# Fitting a helical minibinder to a bacterial PTS EIIA domain

The target is a bacterial PTS EIIA type-2 domain-containing protein, named for a component of the sugar phosphotransferase system.

Target sequence: MVEAKGGANFAPRPLGGWGMIRKAFGPKPEMTVATELIDRIDPQLMVPNLQSGDRLGAIKELVDRMHEAGWVDDSLSFLQSVLVREDLESTVVTEGVAFPHARSHAVKRLGAAVGVSRQGVRFGDQGEPVHVVCLLGAPTSNSDDYLPLLARVSQTFDDRAFQECLLECSSSEHMYRAIRAAL

Its site combines a largely hydrophobic helical surface, including Trp18, Ile21, Phe25 and Leu150, with strands and loops that carry charged residues such as Glu89, Arg103 and Asp144. The binder has 72 residues and meets it with two helices.

Starting binder: QLRRYRRQIRRLRRRWKALKRIYRALAAGPHDHDNRRRLRYIRMFLRAARERMVELEEELREEERRERRRRR

Here is the predicted structure of the unmutated complex.
Amino acid sequence: MVEAKGGANFAPRPLGGWGMIRKAFGPKPEMTVATELIDRIDPQLMVPNLQSGDRLGAIKELVDRMHEAGWVDDSLSFLQSVLVREDLESTVVTEGVAFPHARSHAVKRLGAAVGVSRQGVRFGDQGEPVHVVCLLGAPTSNSDDYLPLLARVSQTFDDRAFQECLLECSSSEHMYRAIRAAL
Amino acid sequence: QLRRYRRQIRRLRRRWKALKRIYRALAAGPHDHDNRRRLRYIRMFLRAARERMVELEEELREEERRERRRRR
Repeated sequence: MVEAKGGANFAPRPLGGWGMIRKAFGPKPEMTVATELIDRIDPQLMVPNLQSGDRLGAIKELVDRMHEAGWVDDSLSFLQSVLVREDLESTVVTEGVAFPHARSHAVKRLGAAVGVSRQGVRFGDQGEPVHVVCLLGAPTSNSDDYLPLLARVSQTFDDRAFQECLLECSSSEHMYRAIRAAL
Repeated sequence: QLRRYRRQIRRLRRRWKALKRIYRALAAGPHDHDNRRRLRYIRMFLRAARERMVELEEELREEERRERRRRR
């Protein structure tokens, strides 16, 4: 039995990915970006009730939200980029959560759109259900590396209690506040 | 201009190398469901990093050409 070291009684190291990649991003990850994170999410990009039960539809709902909010100017082009990337290898890298993403010239602002499905979305290569979909869009020009943002969101959503919290959110604003507080 | 691109490329190469080391260590470990998921997680970042490096190298070449034209 391992003595509690992280402020209380944790035995094994976390199973999620942040601990593994923290070293790759340096001792002071670019994640001192609390102010910048405000710029990467928006209540308009939060979907508390995804309607689609499959991968294409769920991604399309989120792309459409980014387009409506002015973060993406060519929704079809961005959607195609995301689907091409997802077809290469599933982004279901955390149980219950997918992280579809792409760099595209159709994206105007680096950001994340998040959708929740209580029923689940058949997202994985073998139809694994996910209940949270976090779509990341990055422009191809003049931005800093978006990898720290991908790392941060993947770490945040690799928390079962947080996933359950999102499932209880009833509005875009409620989701936004929960995500903002957790990032 | 050129300094900014070069700095970005260096930072990304350091990250990519670190991610490769993690990947190799995991690949040498157990072949269970959890480890396969961890490997997929690392591959997600390796792929994103490689794609960004290609883009930055192209942007650097374009900026180098623009600098040469300005000097003429």

All structures and outcomes here come from computer prediction, and none is measured in an experiment. Each design makes one substitution in the current lead, which at first is the starting binder.

## The second helix

What does Arg47→Phe do? This binder arginine touches the target's Leu88, forms a salt bridge with Glu89 and lies close to the like-charged Arg85. Predicted binding is much weaker. The phenylalanine finds no lasting partner, the binder moves, and several contacts elsewhere disappear. A large nonpolar ring may suit this charged patch poorly.

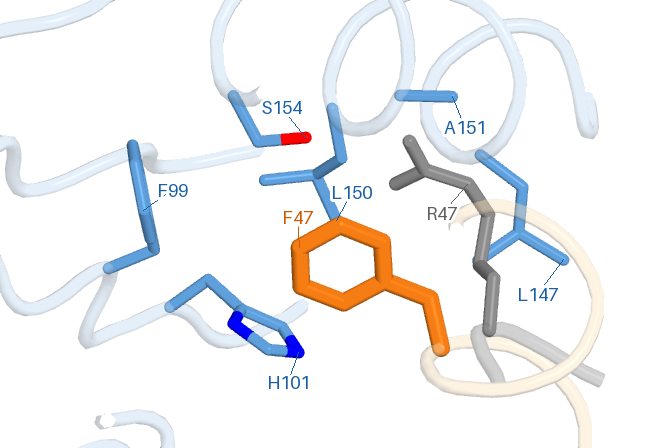
Arg47→Phe, with the old binder laid onto the new pose near the target's Phe99, His101 and Leu150; the old side chain is gray, the new one orange and target residues blue. Only one of the repeated predictions is pictured each time, with dashes for its possible hydrogen bonds; the discussion ignores those that don't recur across predictions.

How about Arg38→His, where the arginine rests against the target's Met20? The substitution is predicted to strengthen binding, and this design becomes the current lead. Histidine meets the target's Gly17, Trp18 and Ile21, and the binder settles into a new position, its Arg37 trading contact with the target's Val93 for a salt bridge to Asp158. A compact ring probably fits this mostly nonpolar corner better than a long, charged chain.

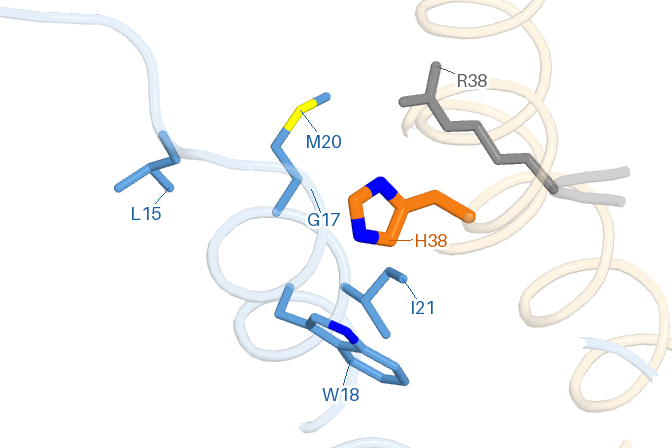
Arg38→His beside the target's Gly17, Trp18, Met20 and Ile21.

## The loop around the target's Ser143 and the neighbouring helices

What happens with Gln8→His, on the first helix, where glutamine just grazes the target's Ser143 and Asp144? Predicted binding is far weaker. Histidine only brushes the target's Asn142, and so small a change in contacts does not explain so large a drop.

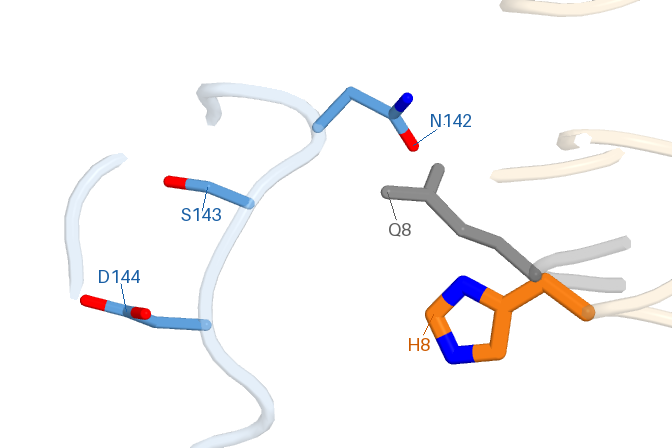
Gln8→His near the target's Asn142, Ser143 and Asp144.

What follows from Phe45→Val? This second-helix ring sits among the target's Trp18, Ile21, Leu147, Leu150, Ala151 and Ser154. The change is predicted to weaken binding sharply. Valine touches only the target's Phe25, and new first-helix contacts with Ala24 and Phe25 do not compensate. The pocket appears to need a side chain that is both large and hydrophobic.

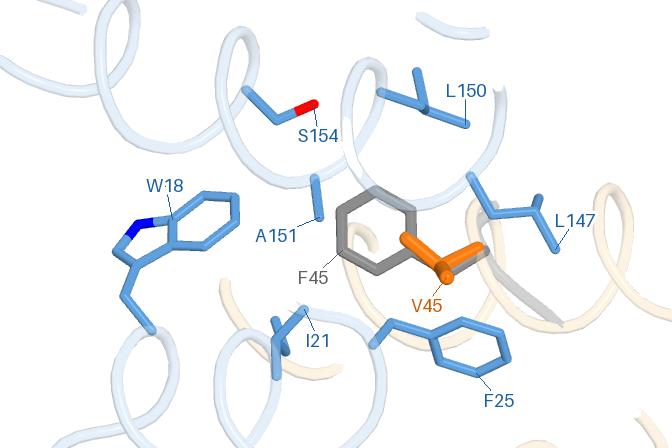
Phe45→Val among the target's Trp18, Ile21, Phe25 and Leu150.

One turn along, how does Ala48→Arg fare, given that alanine makes only faint contact with the target's Leu147 and Leu150? Predicted binding is much weaker, and the binder can no longer be placed reliably. With no dependable structure, the likeliest inference is that a long, charged side chain has no room beside these leucines.

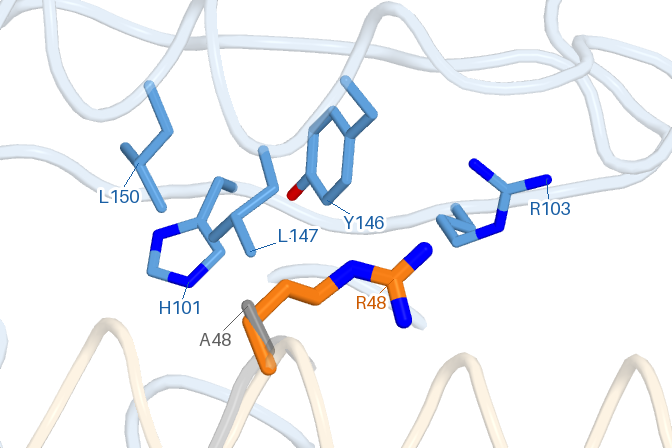
Ala48→Arg laid onto the earlier design's pose, near the target's His101, Leu147 and Leu150.

What about Arg52→Gln, where the binder's arginine lies against the target's Arg103, positive beside positive? Predicted binding is stronger, so Gln52 joins His38 in the current lead. Glutamine keeps the contact with Arg103, touches the target's Ser143 and hydrogen-bonds to its backbone. On the first helix, Leu12 gains contact with the target's Leu147, and Arg15 with Asp144 and Pro148. Relieving charge repulsion while remaining polar is the likely benefit.

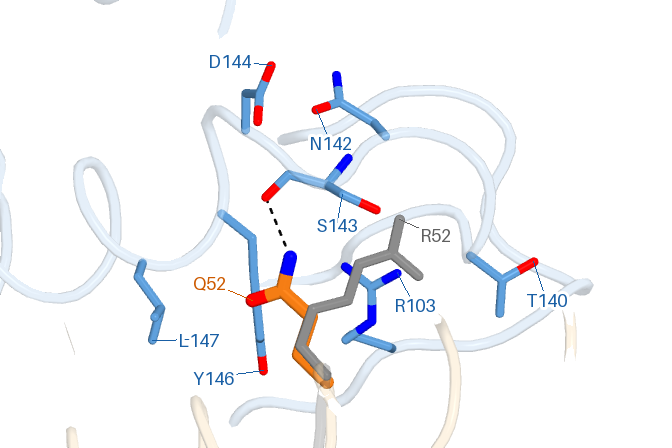
Arg52→Gln near the target's Arg103 and Ser143.

## Hydrogen bonds and charges along the interface

What is the effect of Tyr41→Phe? The binder's tyrosine nestles among the target's Trp18, Val93, Thr94, Phe99 and Ser154, and hydrogen-bonds to Asp158. Predicted binding is about the same, and the current lead keeps tyrosine. Phenylalanine loses the hydrogen bond but retains all those neighbours, suggesting that the ring matters more than its hydroxyl.

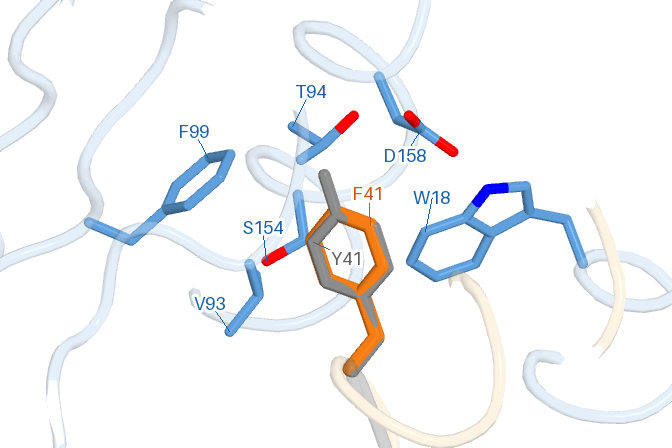
Tyr41→Phe among the target's Trp18, Val93, Phe99 and Asp158.

What comes of Glu55→Asp, which shortens a second-helix side chain that forms a salt bridge with the target's Arg103? Predicted binding hardly changes, so glutamate stays. Aspartate makes the same bridge, and either length seems sufficient.

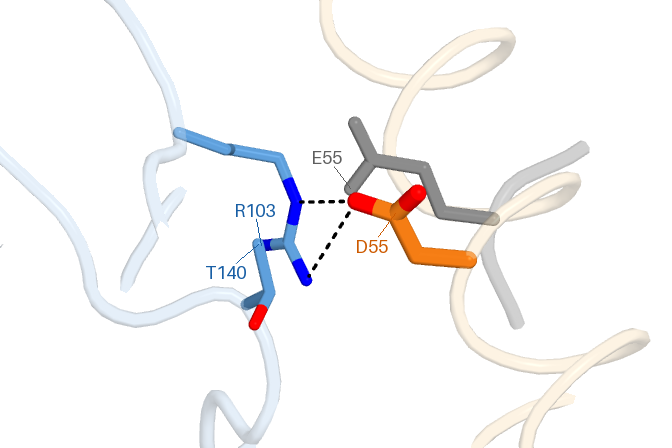
Glu55→Asp beside the target's Arg103 and Thr140.

How does Arg15→Thr affect the first helix, where arginine touches the target's Phe25 and Pro148 and hydrogen-bonds to the backbone of Asp144? The design is predicted to bind about as well, and is not carried forward. Of those partners, threonine keeps only Phe25, so arginine's longer reach appears dispensable.

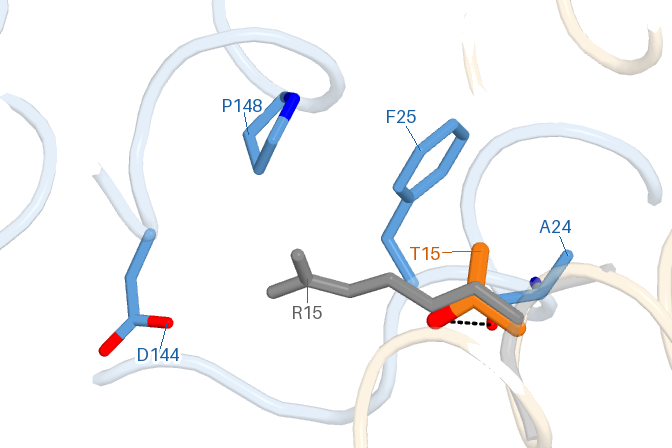
Arg15→Thr near the target's Phe25, Asp144 and Pro148.

## The target's surface around Met20 and Ile21

What does Ile22→Val do to a first-helix residue that leans on the target's Met20? Predicted binding holds steady, and isoleucine remains. Valine, smaller by one carbon, still reaches Met20, which probably explains the tolerance.

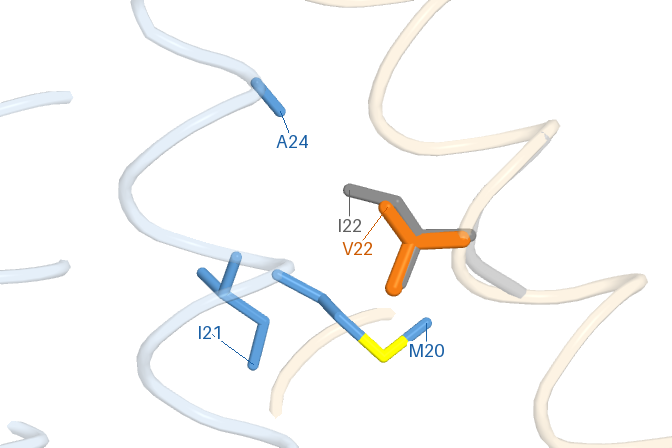
Ile22→Val near the target's Met20, Ile21 and Ala24.

And Phe45→Arg, replacing the ring that lies against the target's Trp18, Ile21, Leu150, Ala151 and Ser154? This is predicted to weaken binding greatly, and no trustworthy arrangement of the complex emerges. Burying a charge in a hydrophobic pocket is presumably costly. Valine lacks the bulk and arginine the nonpolar character, while phenylalanine has both.

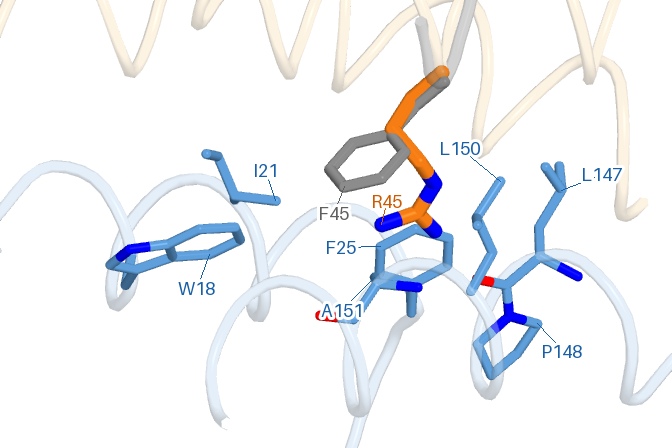
Phe45→Arg laid onto the earlier design's pose, among the target's Trp18, Ile21 and Leu150.

## The Glu89 patch and the binder's first helix

What happens with Arg47→His, where arginine bridges to the target's Glu89 and touches Arg85? Predicted binding is essentially unchanged, and the current lead keeps arginine. Histidine loses the bridge and just skims Arg85. The bridge therefore looks optional, and phenylalanine's poor showing may reflect its greater bulk and hydrophobicity, although it was tried in an earlier lead.

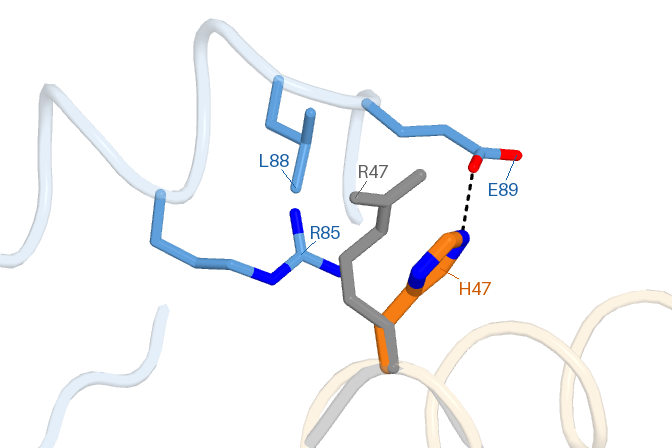
Arg47→His near the target's Arg85, Leu88 and Glu89.

What about Tyr5→Ile, at a first-helix position with no persistent target contact? Predicted binding stays level, and tyrosine is retained. Isoleucine finds no partner either, as fits a position outside the interface.

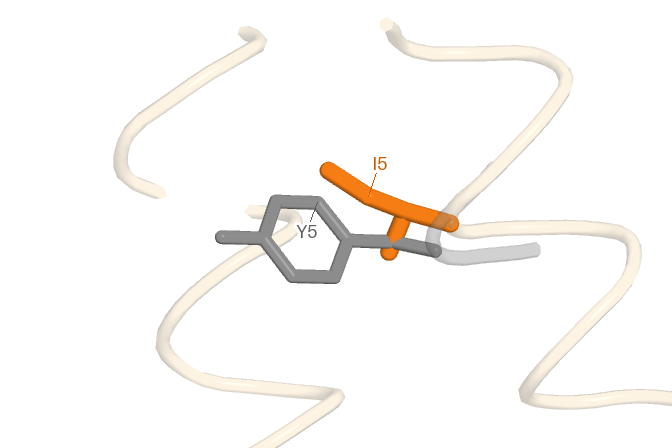
Tyr5→Ile, with no target residue close enough to be drawn.

How does Arg43→Asn fare, at the second helix's other salt bridge to the target's Glu89? The predicted strength of binding is much the same, so arginine stays. Asparagine makes no consistent contact with the target. This bridge also seems expendable, perhaps because the binder's Arg47 can serve the same glutamate.

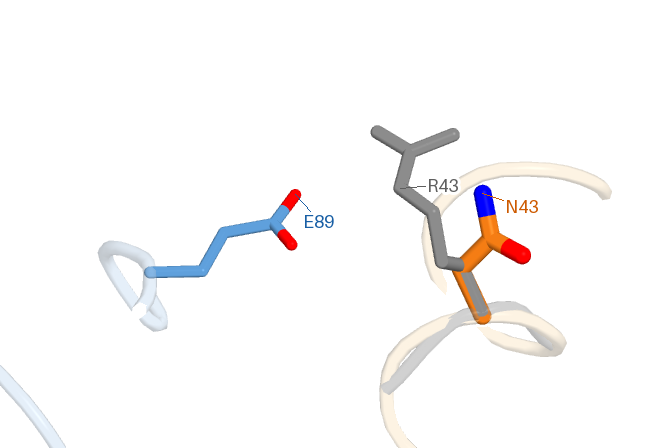
Arg43→Asn beside the target's Glu89.

What does Leu12→Ile change, where the binder's leucine meets the target's Leu147? Predicted binding is comparable, and leucine is kept. Isoleucine preserves the contact, as might be expected from a hydrophobic side chain of equal size.

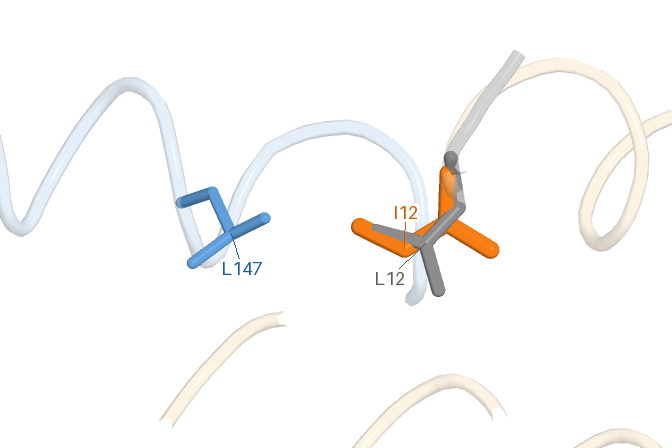
Leu12→Ile beside the target's Leu147.

## What this target wants from a binder

The best design overall carries Arg38→His/Arg52→Gln. Its predicted binding is much stronger than the starting binder's, and its interface is modelled with confidence.

Final binder: QLRRYRRQIRRLRRRWKALKRIYRALAAGPHDHDNRRHLRYIRMFLRAAREQMVELEEELREEERRERRRRR

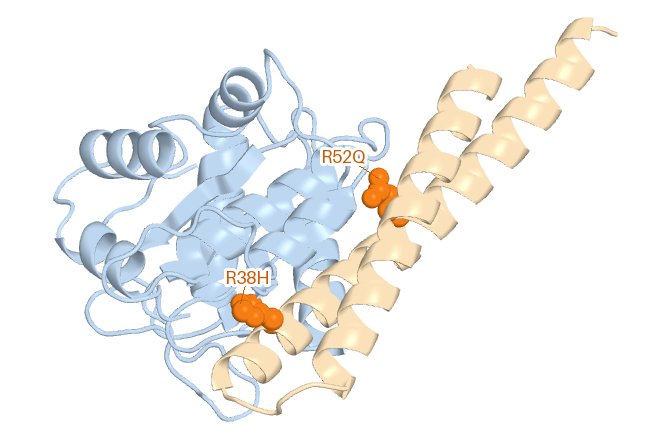
The whole final complex, with the target pale blue, the binder pale orange and the side chains that differ from the start as orange spheres.

The predictions favor an interface built on the binder's second helix: a large hydrophobic ring at 45, in the pocket lined by the target's Trp18, Ile21 and Leu150, and probably an aromatic ring at 41 and a small residue at 48. The binder's Met44 also has many neighbours in the model, but was never varied.

At either end of this core, they favor histidine at binder position 38, against the target's Gly17 and Trp18, and a neutral, polar glutamine at 52, beside the target's Arg103 and Ser143. Either acidic residue serves at binder position 55. Positions 12 and 22 accept similar hydrophobic side chains, and the salt bridges from 43 and 47 can each be given up singly.

The predictions argue against placing a positive charge beside the target's Arg103. On the binder, they also disfavor a small or charged residue at 45, arginine at 48, phenylalanine at 47 and histidine at 8.